# Side-chain changes in a minibinder against an Aerococcus helix-turn-helix regulator

The target was a helix-turn-helix transcriptional regulator from Aerococcus, or possibly one domain of it.

Target sequence: MDHLSNLISMNKYYMIRLFSEAFSASPIDYLIKVRIDKTKQLLKATNFSISHVGKLVGFGSASYFSKMFKRLNGISPSQYRKEHSQDNKGNN

Starting minibinder: NPGDASEADIALLRAILRRAKRVLRRLLRKLPREGRESLVEAAFEVVEEYVDEDSPTMRRLFEQFKRDAWEIYEASLAQ

Structure prediction before any mutation:
């Protein structure tokens, strides 16, 4: 790999980091976090479907809810429930 | 609309896109010209993580955001 390719690659990762840090210090990420944090209690305490849990806190679709949940927590809502509930069983 | 995101999710994305454009304008003023195109492309990668690809409305909003971002880039070259 030549020297120019290395410089271009570092600029790309630097730019992603630069934009991401400026962007993620926003009230918008906090709002998403608050919604997702509310779902954690529901996932532990109820047998509501993943779709229903997302709708209760203001997400319109299960896929969008699952995407945002995984982005913030590193695991899916279903996996979170499995790891944090001893008596929960999946159902509709 | 049964195959699309809810109005609440769409409103959230619109707020995300407004924030992203403000950040882009601020950072482009600080960068030398050689880095500005890369910053715009980085913004696309970061913002795309908030877009539901199964939502036609969210895909359309993201495509409009990309056009707006290039206009912001062009404006930064005129300063």
């Amino acid at each position: 790999m030549d020297h120019l390719s290395n410089l271009i690659s570092m600029n790309k990762y630097y730019m992603i980091r630069l934009f991401s840090e400026a962007f993620s210090a926003s009230p918008i990420d906090y709002l998403i976090k608050v919604r997702i944090d509310k779902t954690k209690q529901l996932l532990k305490a109820t047998n509501f479907s993943i779709s229903h849990v997302g709708k209760l806190v203001g997400f319109g679709s299960a896929s969008y809810f699952s995407k945002m949940f995984k982005r913030l927590n590193g695991i899916s809502p279903s996996q979170y429930r499995k790891e944090h509930s001893q008596d929960n069983k999946g159902n509709n | 609309n049964p195959g699309d995101a809810s109005e609440a999710d769409i409103a959230l994305l619109r707020a995300i896109l407004r924030r992203a454009k403000r950040v882009l304008r601020r950072l482009l003023r600080k960068l030398p010209r050689e880095g500005r195109e890369s910053l715009v492309e980085a913004a696309f990668e970061v913002v795309e993580e908030y877009v539901d690809e199964d939502s036609p409305t969210m895909r359309r909003l993201f495509e409009q955001f990309k056009r707006d971002a290039w206009e912001i880039y062009e404006a930064s070259l005129a300063q």

All structures and binding outcomes described here were predicted by computation, and none was measured in the laboratory.

## The second helix and the surface around target Phe19

In the first trial, the binder change Ser6→Thr/Leu39→Tyr seemed to help predicted binding. Leu39, in the second helix, had rested on target Met15 and Phe19, and tyrosine extended that coverage to Leu18. Thr6, in a loop, only grazed the target. The broader hydrophobic contact was the likelier cause, although neither change was tested alone. This variant became the baseline.

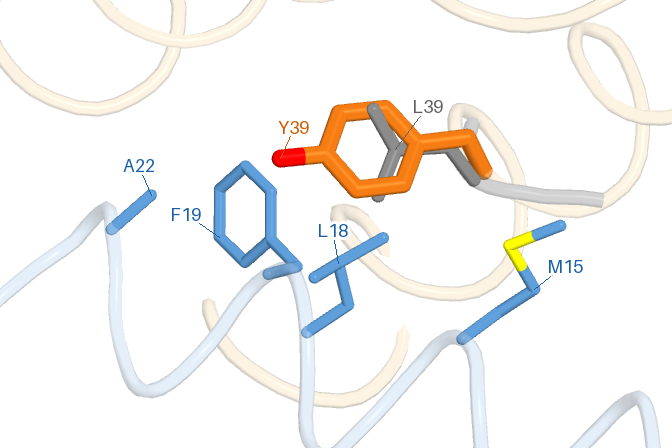
Leu39→Tyr beside target Met15, Leu18, Phe19 and Ala22, with the old side chain in gray, the new one in orange and target residues in blue. The close-ups each come from a single predicted structure, whose polar contacts are dashed; some don't hold up in repeat predictions, and the text doesn't count them.

Introduced into this baseline, Ala42→Leu/Val46→Glu/Asp54→Thr was a large setback for predicted binding, and the binder could no longer be placed reliably. Ala42 had lain against target Met15 and Ile16, Val46 against Phe19 and Phe23, and Asp54 had hydrogen-bonded to Ser63. Crowding at 42 or a charge against the aromatic rings could have been responsible.

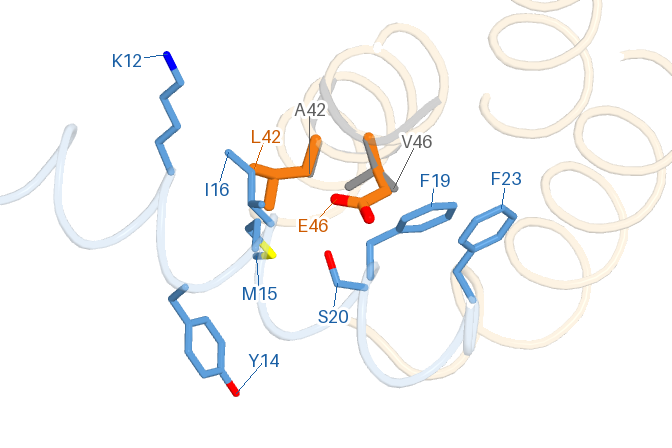
Val46→Glu and Ala42→Leu laid onto the earlier design's pose, near target Met15, Ile16, Phe19 and Phe23.

## Contacts around target Phe23 and Tyr64

With Arg19→Trp/Ala20→Gly, modelled binding was essentially unaffected. In the first helix, tryptophan kept arginine's hydrogen bond to the backbone of target Phe23, lost the one to Ser24, and spread over Ala25, Ser26 and Pro27. Glycine gave up most of alanine's contact with Phe23. Gains and losses may have cancelled, and the baseline was kept.

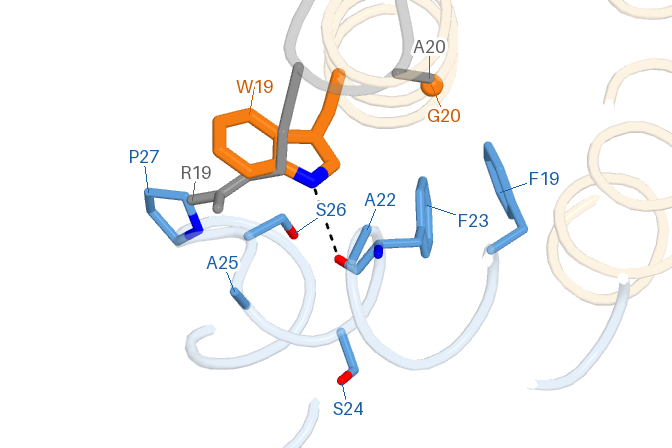
Arg19→Trp and Ala20→Gly beside target Phe19 and the stretch from Ala22 to Pro27.

For the Tyr50→His variant, expected binding was far weaker than the baseline's, with no dependable model of the complex. Tyr50, at the end of the second helix, had packed against target Phe23, Ile28, Ile32 and Arg71, and hydrogen-bonded to Asp29 and Arg71. The shorter histidine probably could not both cover the nonpolar surface and reach those polar partners.

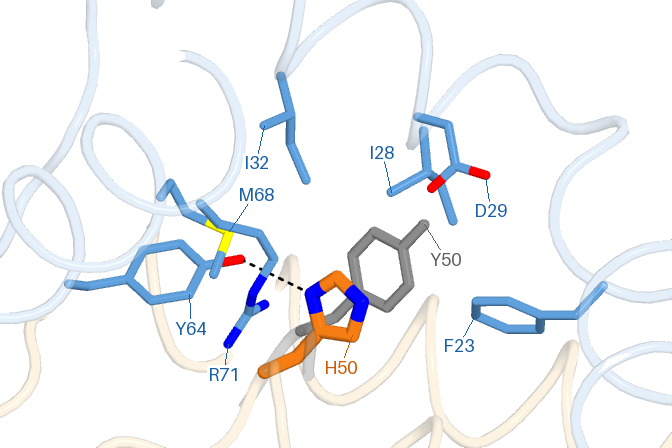
Tyr50→His among target Phe23, Ile28, Asp29, Ile32, Tyr64, Met68 and Arg71.

When Val51→Phe/Asp52→Glu was introduced into the following loop, the predicted complex was weaker. Phenylalanine added nothing to valine's backbone hydrogen bond with target Lys67. Glu52 still bonded to Ser61 but no longer lay against Tyr64, and binder Asp54 lost its bond to Ser63, suggesting that the loop fitted less closely.

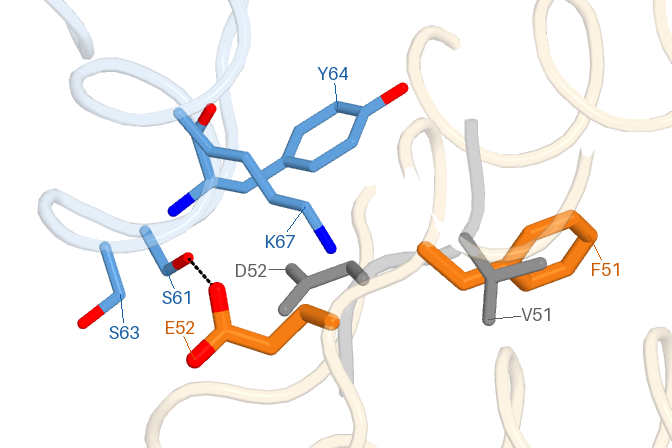
Asp52→Glu and Val51→Phe near target Ser61, Ser63, Tyr64 and Lys67.

## The edges of the interface and the patch at target Met15

Predicted affinity after Leu31→Phe/Gly35→Tyr/Met58→Asp stood far below that of the baseline. Both new rings reached target Met15, and Phe31 also covered Leu18. In the third helix, however, aspartate abandoned methionine's contact with target Tyr64. Leaving that ring less covered may have outweighed the gains, though the three changes were not separated.

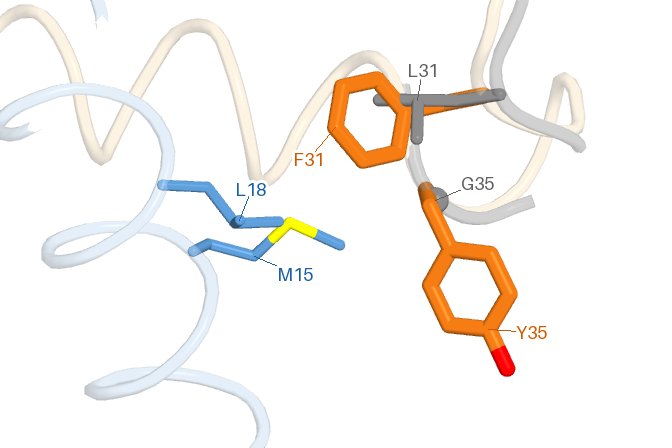
Leu31→Phe and Gly35→Tyr beside target Met15 and Leu18.

The Leu24→Lys/Glu48→Ile change seemed to hurt predicted binding severely, leaving the binder's position uncertain. Leu24 had packed on target Phe19, where a charged lysine would be a poor substitute. Glu48 had bonded to target Lys67 through its backbone, which isoleucine could in principle also do, so suspicion fell more on the lysine.

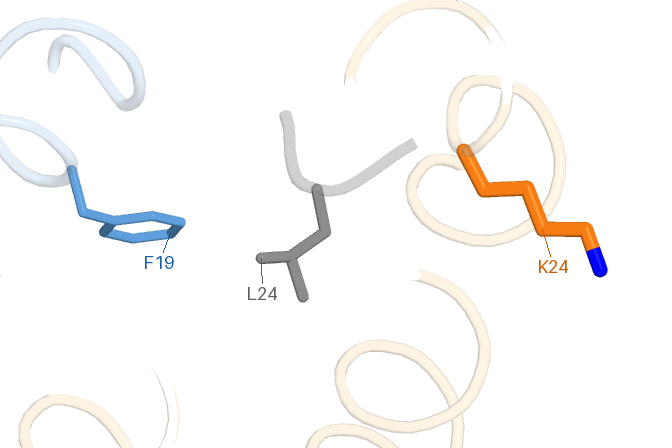
Leu24→Lys laid onto the earlier design's pose, beside target Phe19.

Tyr39→Arg/Glu53→Asp was likewise a major setback for modelled binding, and no credible complex emerged. Glu53, in a loop, had only brushed target Lys67, whereas Tyr39 had covered Met15, Leu18 and Phe19. Bringing a charge onto this hydrophobic patch was the more plausible cause.

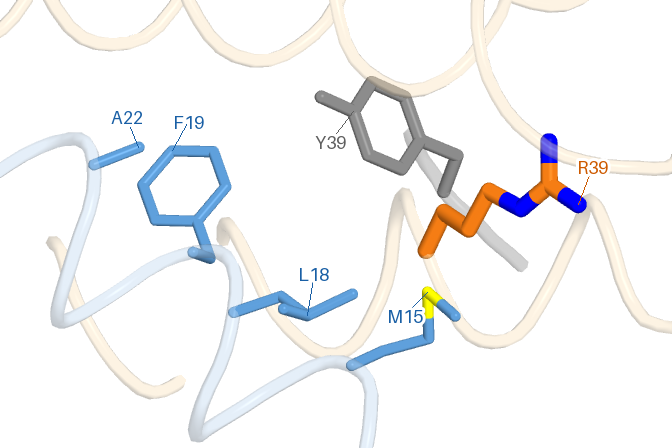
Tyr39→Arg beside target Met15, Leu18, Phe19 and Ala22.

With Asp4→Leu/Glu48→Ala/Asp54→Glu, predicted binding suffered. Leu4 came only fleetingly near target Gly60 and Ser61, Glu54 preserved the hydrogen bond to Ser63, and the backbone bond from position 48 to Lys67 faded. These small differences did not clearly explain the decline.

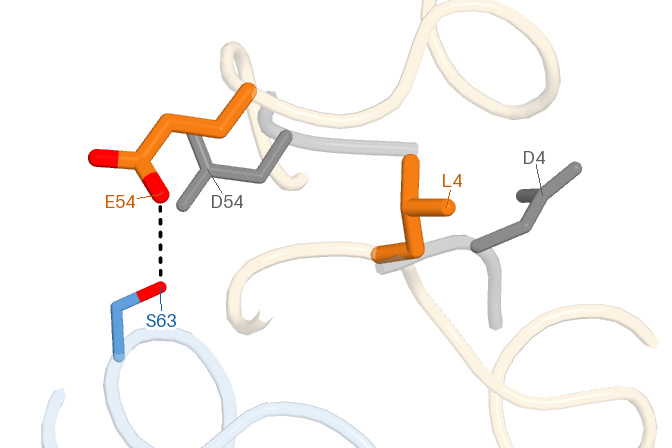
Asp54→Glu and Asp4→Leu, with target Ser63.

## The surface from target Phe23 to Ile32 and its neighbors

For the Arg19→Asp variant, expected binding was far stronger than the baseline's. Arginine had bonded to the backbone of target Phe23 and Ser24. Aspartate instead settled against Ser26 and Ile28 and hydrogen-bonded to the Ile28 backbone. Ile28 lies at the start of a helix, where free amide groups welcome a short carboxylate, an interaction that neither arginine nor tryptophan could supply.

Binder Asp9 also traded a salt bridge with target Arg35 for contacts at Gly60 and Ser61, but it had done so in the tryptophan variant without net benefit. Asp19 was carried forward into the new baseline.

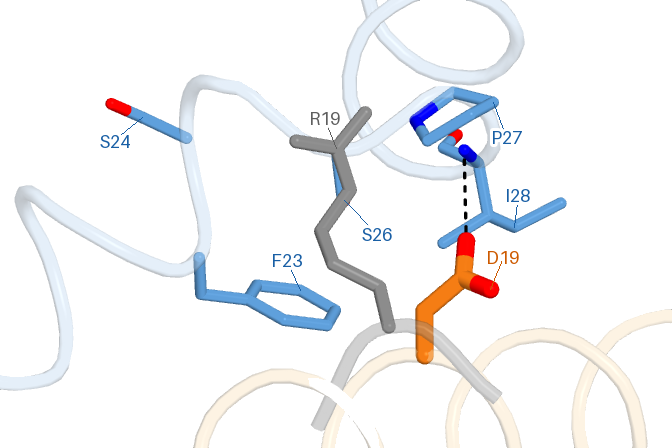
Arg19→Asp beside target Phe23, Ser24, Ser26, Pro27 and Ile28.

When Ala15→Gly/Tyr39→Asp/Tyr50→Phe was introduced, the modelled complex was much weaker. Each change removed something: Gly15 largely withdrew from target Ile28, Asp39 kept Met15 but lost Leu18 and Phe19, and Phe50, lacking the hydroxyl, lost the hydrogen bond and packing with Arg71. Their separate costs could not be assigned.

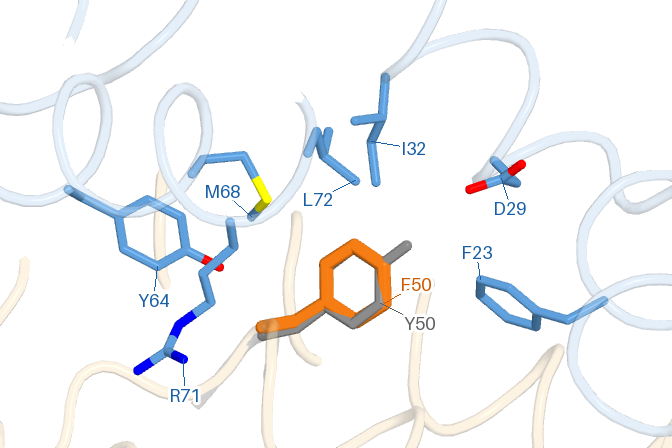
Tyr50→Phe among target Phe23, Asp29, Ile32, Tyr64, Met68, Arg71 and Leu72.

Predicted affinity after Ala20→Leu/Ala42→Gln stood far below the baseline's, and the binder found no reliable placement. Ala20 had sat against target Phe23, and Ala42 against Met15 and Ile16. Either site may have lacked room for a larger side chain, and both variants that enlarged position 42 had now fared poorly.

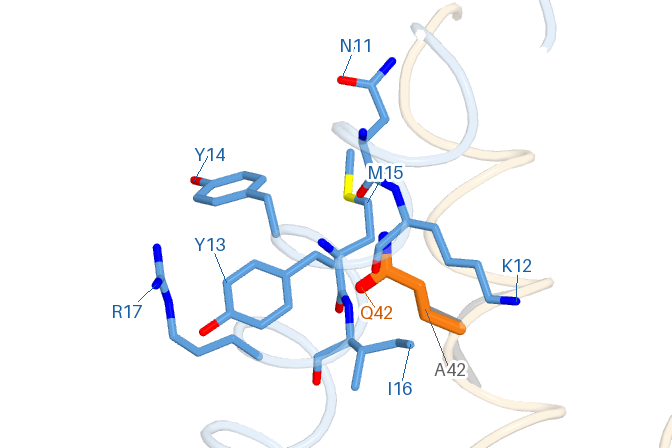
Ala42→Gln laid onto the earlier design's pose, beside target Asn11 to Arg17, including Met15 and Ile16.

The Glu45→Trp/Tyr50→Ile change seemed to do great harm to predicted binding, again without a trustworthy structure. Tryptophan could not reproduce the salt bridge from Glu45 to target Lys12. Isoleucine, short and branched, had no polar tip to offer target Arg71 and probably covered less of Phe23, Ile32 and Met68.

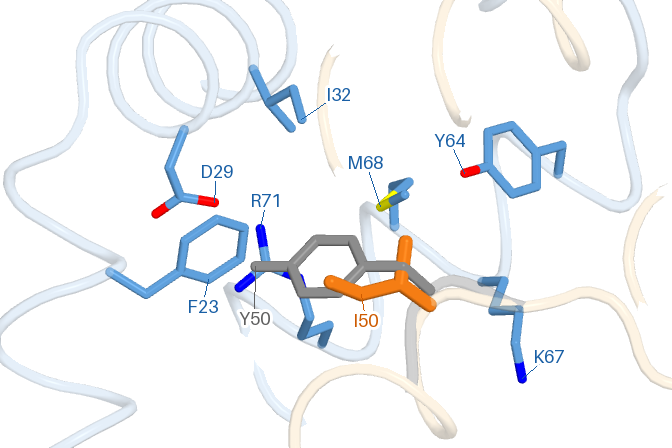
Tyr50→Ile among target Phe23, Asp29, Ile32, Tyr64, Lys67, Met68 and Arg71.

Introduced into the baseline, Ser38→Ala/Glu49→Asp/Tyr50→Arg was an improvement for predicted binding. Arg50 gave up target Ile32 but still lay along Phe23, Met68 and Arg71, and it formed a salt bridge with Asp29. Its charge came close to that of target Arg71, a repulsion perhaps eased by binder Asp49, which now rested on that residue. Ala38, like serine, hardly met target Met15. The salt bridge plausibly contributed, though no change was isolated, and all three entered the baseline.

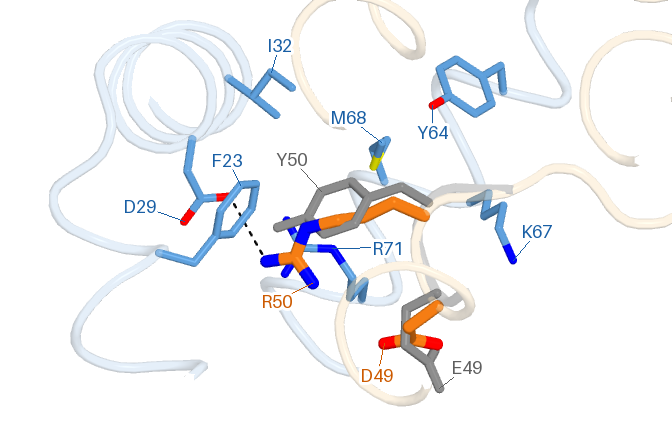
Tyr50→Arg and Glu49→Asp near target Phe23, Asp29, Met68, Arg71 and their neighbors.

## Contacts along the two binder helices

With Asp9→His/Leu12→Tyr/Ala43→Leu, predicted binding suffered heavily and the docking became uncertain. Asp9 had hydrogen-bonded to target Gly60 and Ser61, Leu12 had fitted against Phe59 and Tyr64, and Ala43 against Phe19. All three replacements were larger, so crowding may have compounded the loss of the carboxylate.

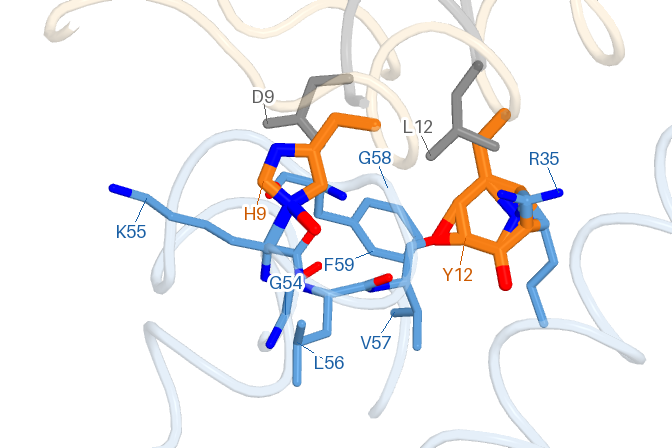
Asp9→His and Leu12→Tyr near target Arg35 and the stretch from Gly54 to Phe59.

For the Gly35→Gln/Arg50→Tyr variant, expected binding was weaker than the baseline's. The restored tyrosine regained target Ile32 and reached Leu72, but the salt bridge to Asp29 disappeared, as did binder Val51's backbone bond to Lys67. Gln35 added contact with target Met15, and binder Asp52 and Asp54 paired with Lys67, without compensating. This supported a role for Arg50, although Gln35 might have carried its own cost.

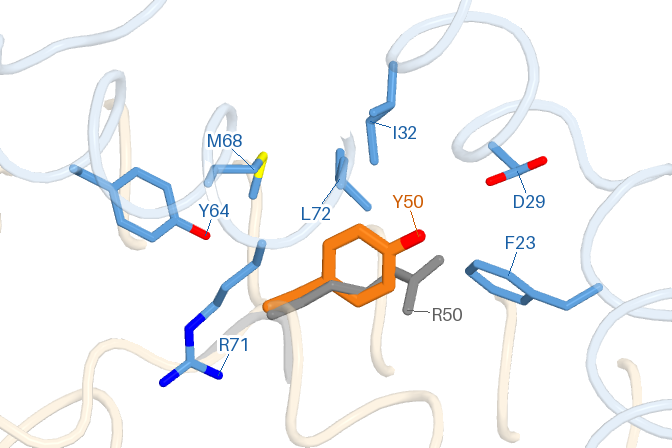
Arg50→Tyr among target Phe23, Asp29, Ile32, Tyr64, Met68, Arg71 and Leu72.

When Ala38→Ile/Tyr39→Val was introduced, the predicted complex was little different. Val39 touched only target Met15, but Ile38 reached Met10, Lys12 and Met15, and binder Leu27 took over Leu18 and Phe19. The patch apparently could be covered by more than one arrangement of nonpolar side chains. The baseline was retained.

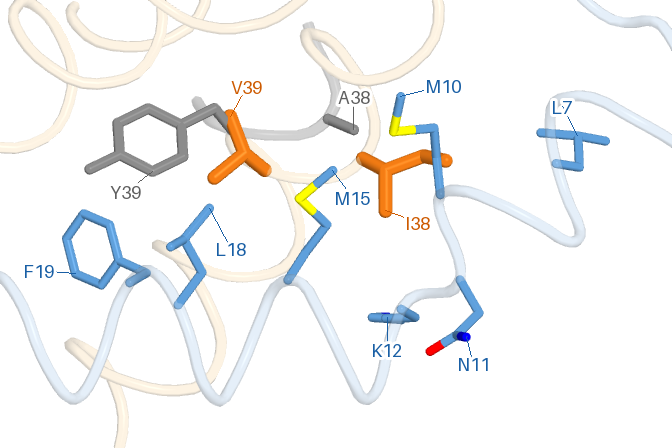
Tyr39→Val and Ala38→Ile near target Met10, Lys12, Met15, Leu18 and Phe19.

Modelled affinity after Glu45→Met/Val46→Leu stood far below that of the baseline. Met45 still lay on target Ile16 but could not form the salt bridge with Lys12, while Leu46 met the same Phe19 and Ser20 as valine. The lost charge pair was a likely cause, consistent with the Trp45 variant. Leucine's bulk may also have mattered, since binder Val23 lost contact with target Phe23.

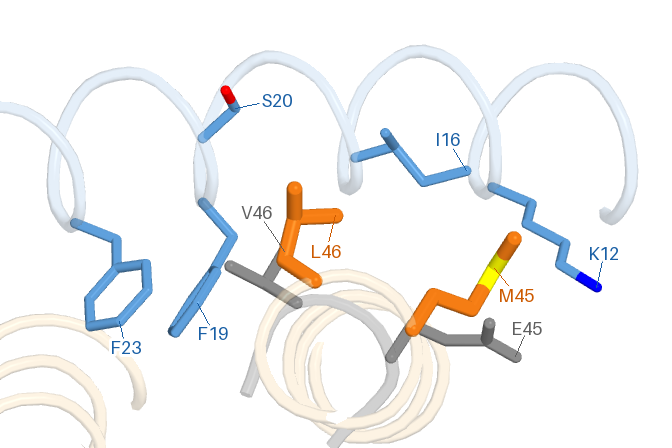
Val46→Leu and Glu45→Met beside target Lys12, Ile16, Phe19, Ser20 and Phe23.

The Ala20→Leu change seemed to hurt predicted binding greatly, leaving no convincing complex. Alanine had sat directly against target Phe23, and glycine had been tolerated alongside Trp19, so the space probably admitted only a small residue. Leu20 could therefore have accounted for the earlier result with Gln42, leaving the glutamine's effect unknown.

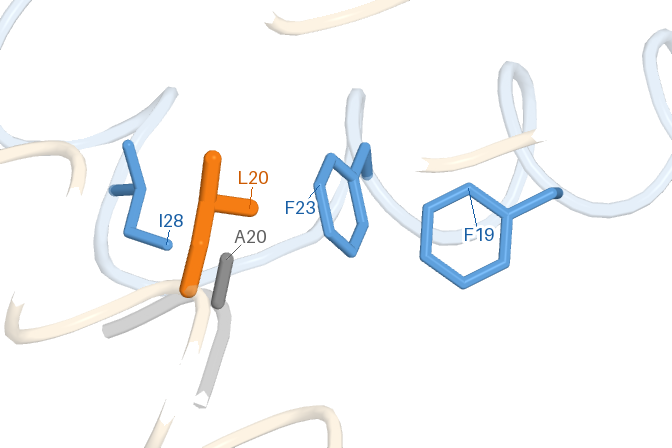
Ala20→Leu beside target Phe19, Phe23 and Ile28.

## The resulting design and the target's preferences

The best design carried Ser6→Thr/Arg19→Asp/Ser38→Ala/Leu39→Tyr/Glu49→Asp/Tyr50→Arg. Its interface was modelled with confidence, and its predicted binding was far stronger than that of the starting minibinder.

Final sequence: NPGDATEADIALLRAILRDAKRVLRRLLRKLPREGREAYVEAAFEVVEDRVDEDSPTMRRLFEQFKRDAWEIYEASLAQ

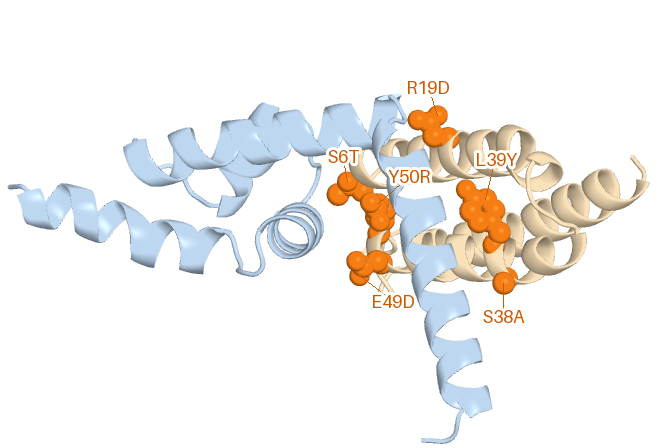
The whole final complex, with the target in pale blue, the binder in pale orange and the side chains that differ from the start as orange spheres.

The predictions favored a closely fitted hydrophobic center over target Met15, Phe19 and Phe23. Binder Val23, Leu24, Val46 and Tyr39 supplied nonpolar cover, with valine acceptable at 39 when accompanied by Ile38. Small residues were favored at binder position 20 and, on less direct evidence, at 42 and 43. Binder Leu12 and Met58 provided further packing on target Tyr64.

Around this center, the predictions favored specific polar partners. The clearest was a short carboxylate at binder position 19, bonded to the backbone of target Ile28. Position 50 suited a long side chain with a polar tip, preferably arginine reaching target Asp29, with binder Asp49 alongside. Binder Glu45, paired with target Lys12, and Asp9, bonded to target Gly60 and Ser61, appeared worth preserving, though they were only ever changed together with other residues.

The predictions argued against charges at binder positions 24, 39 and 46, bulk at the close-fitting alanines, and shorter or purely nonpolar residues at 50. Added contacts at the rim did not appear to repay the loss of established packing or a salt bridge.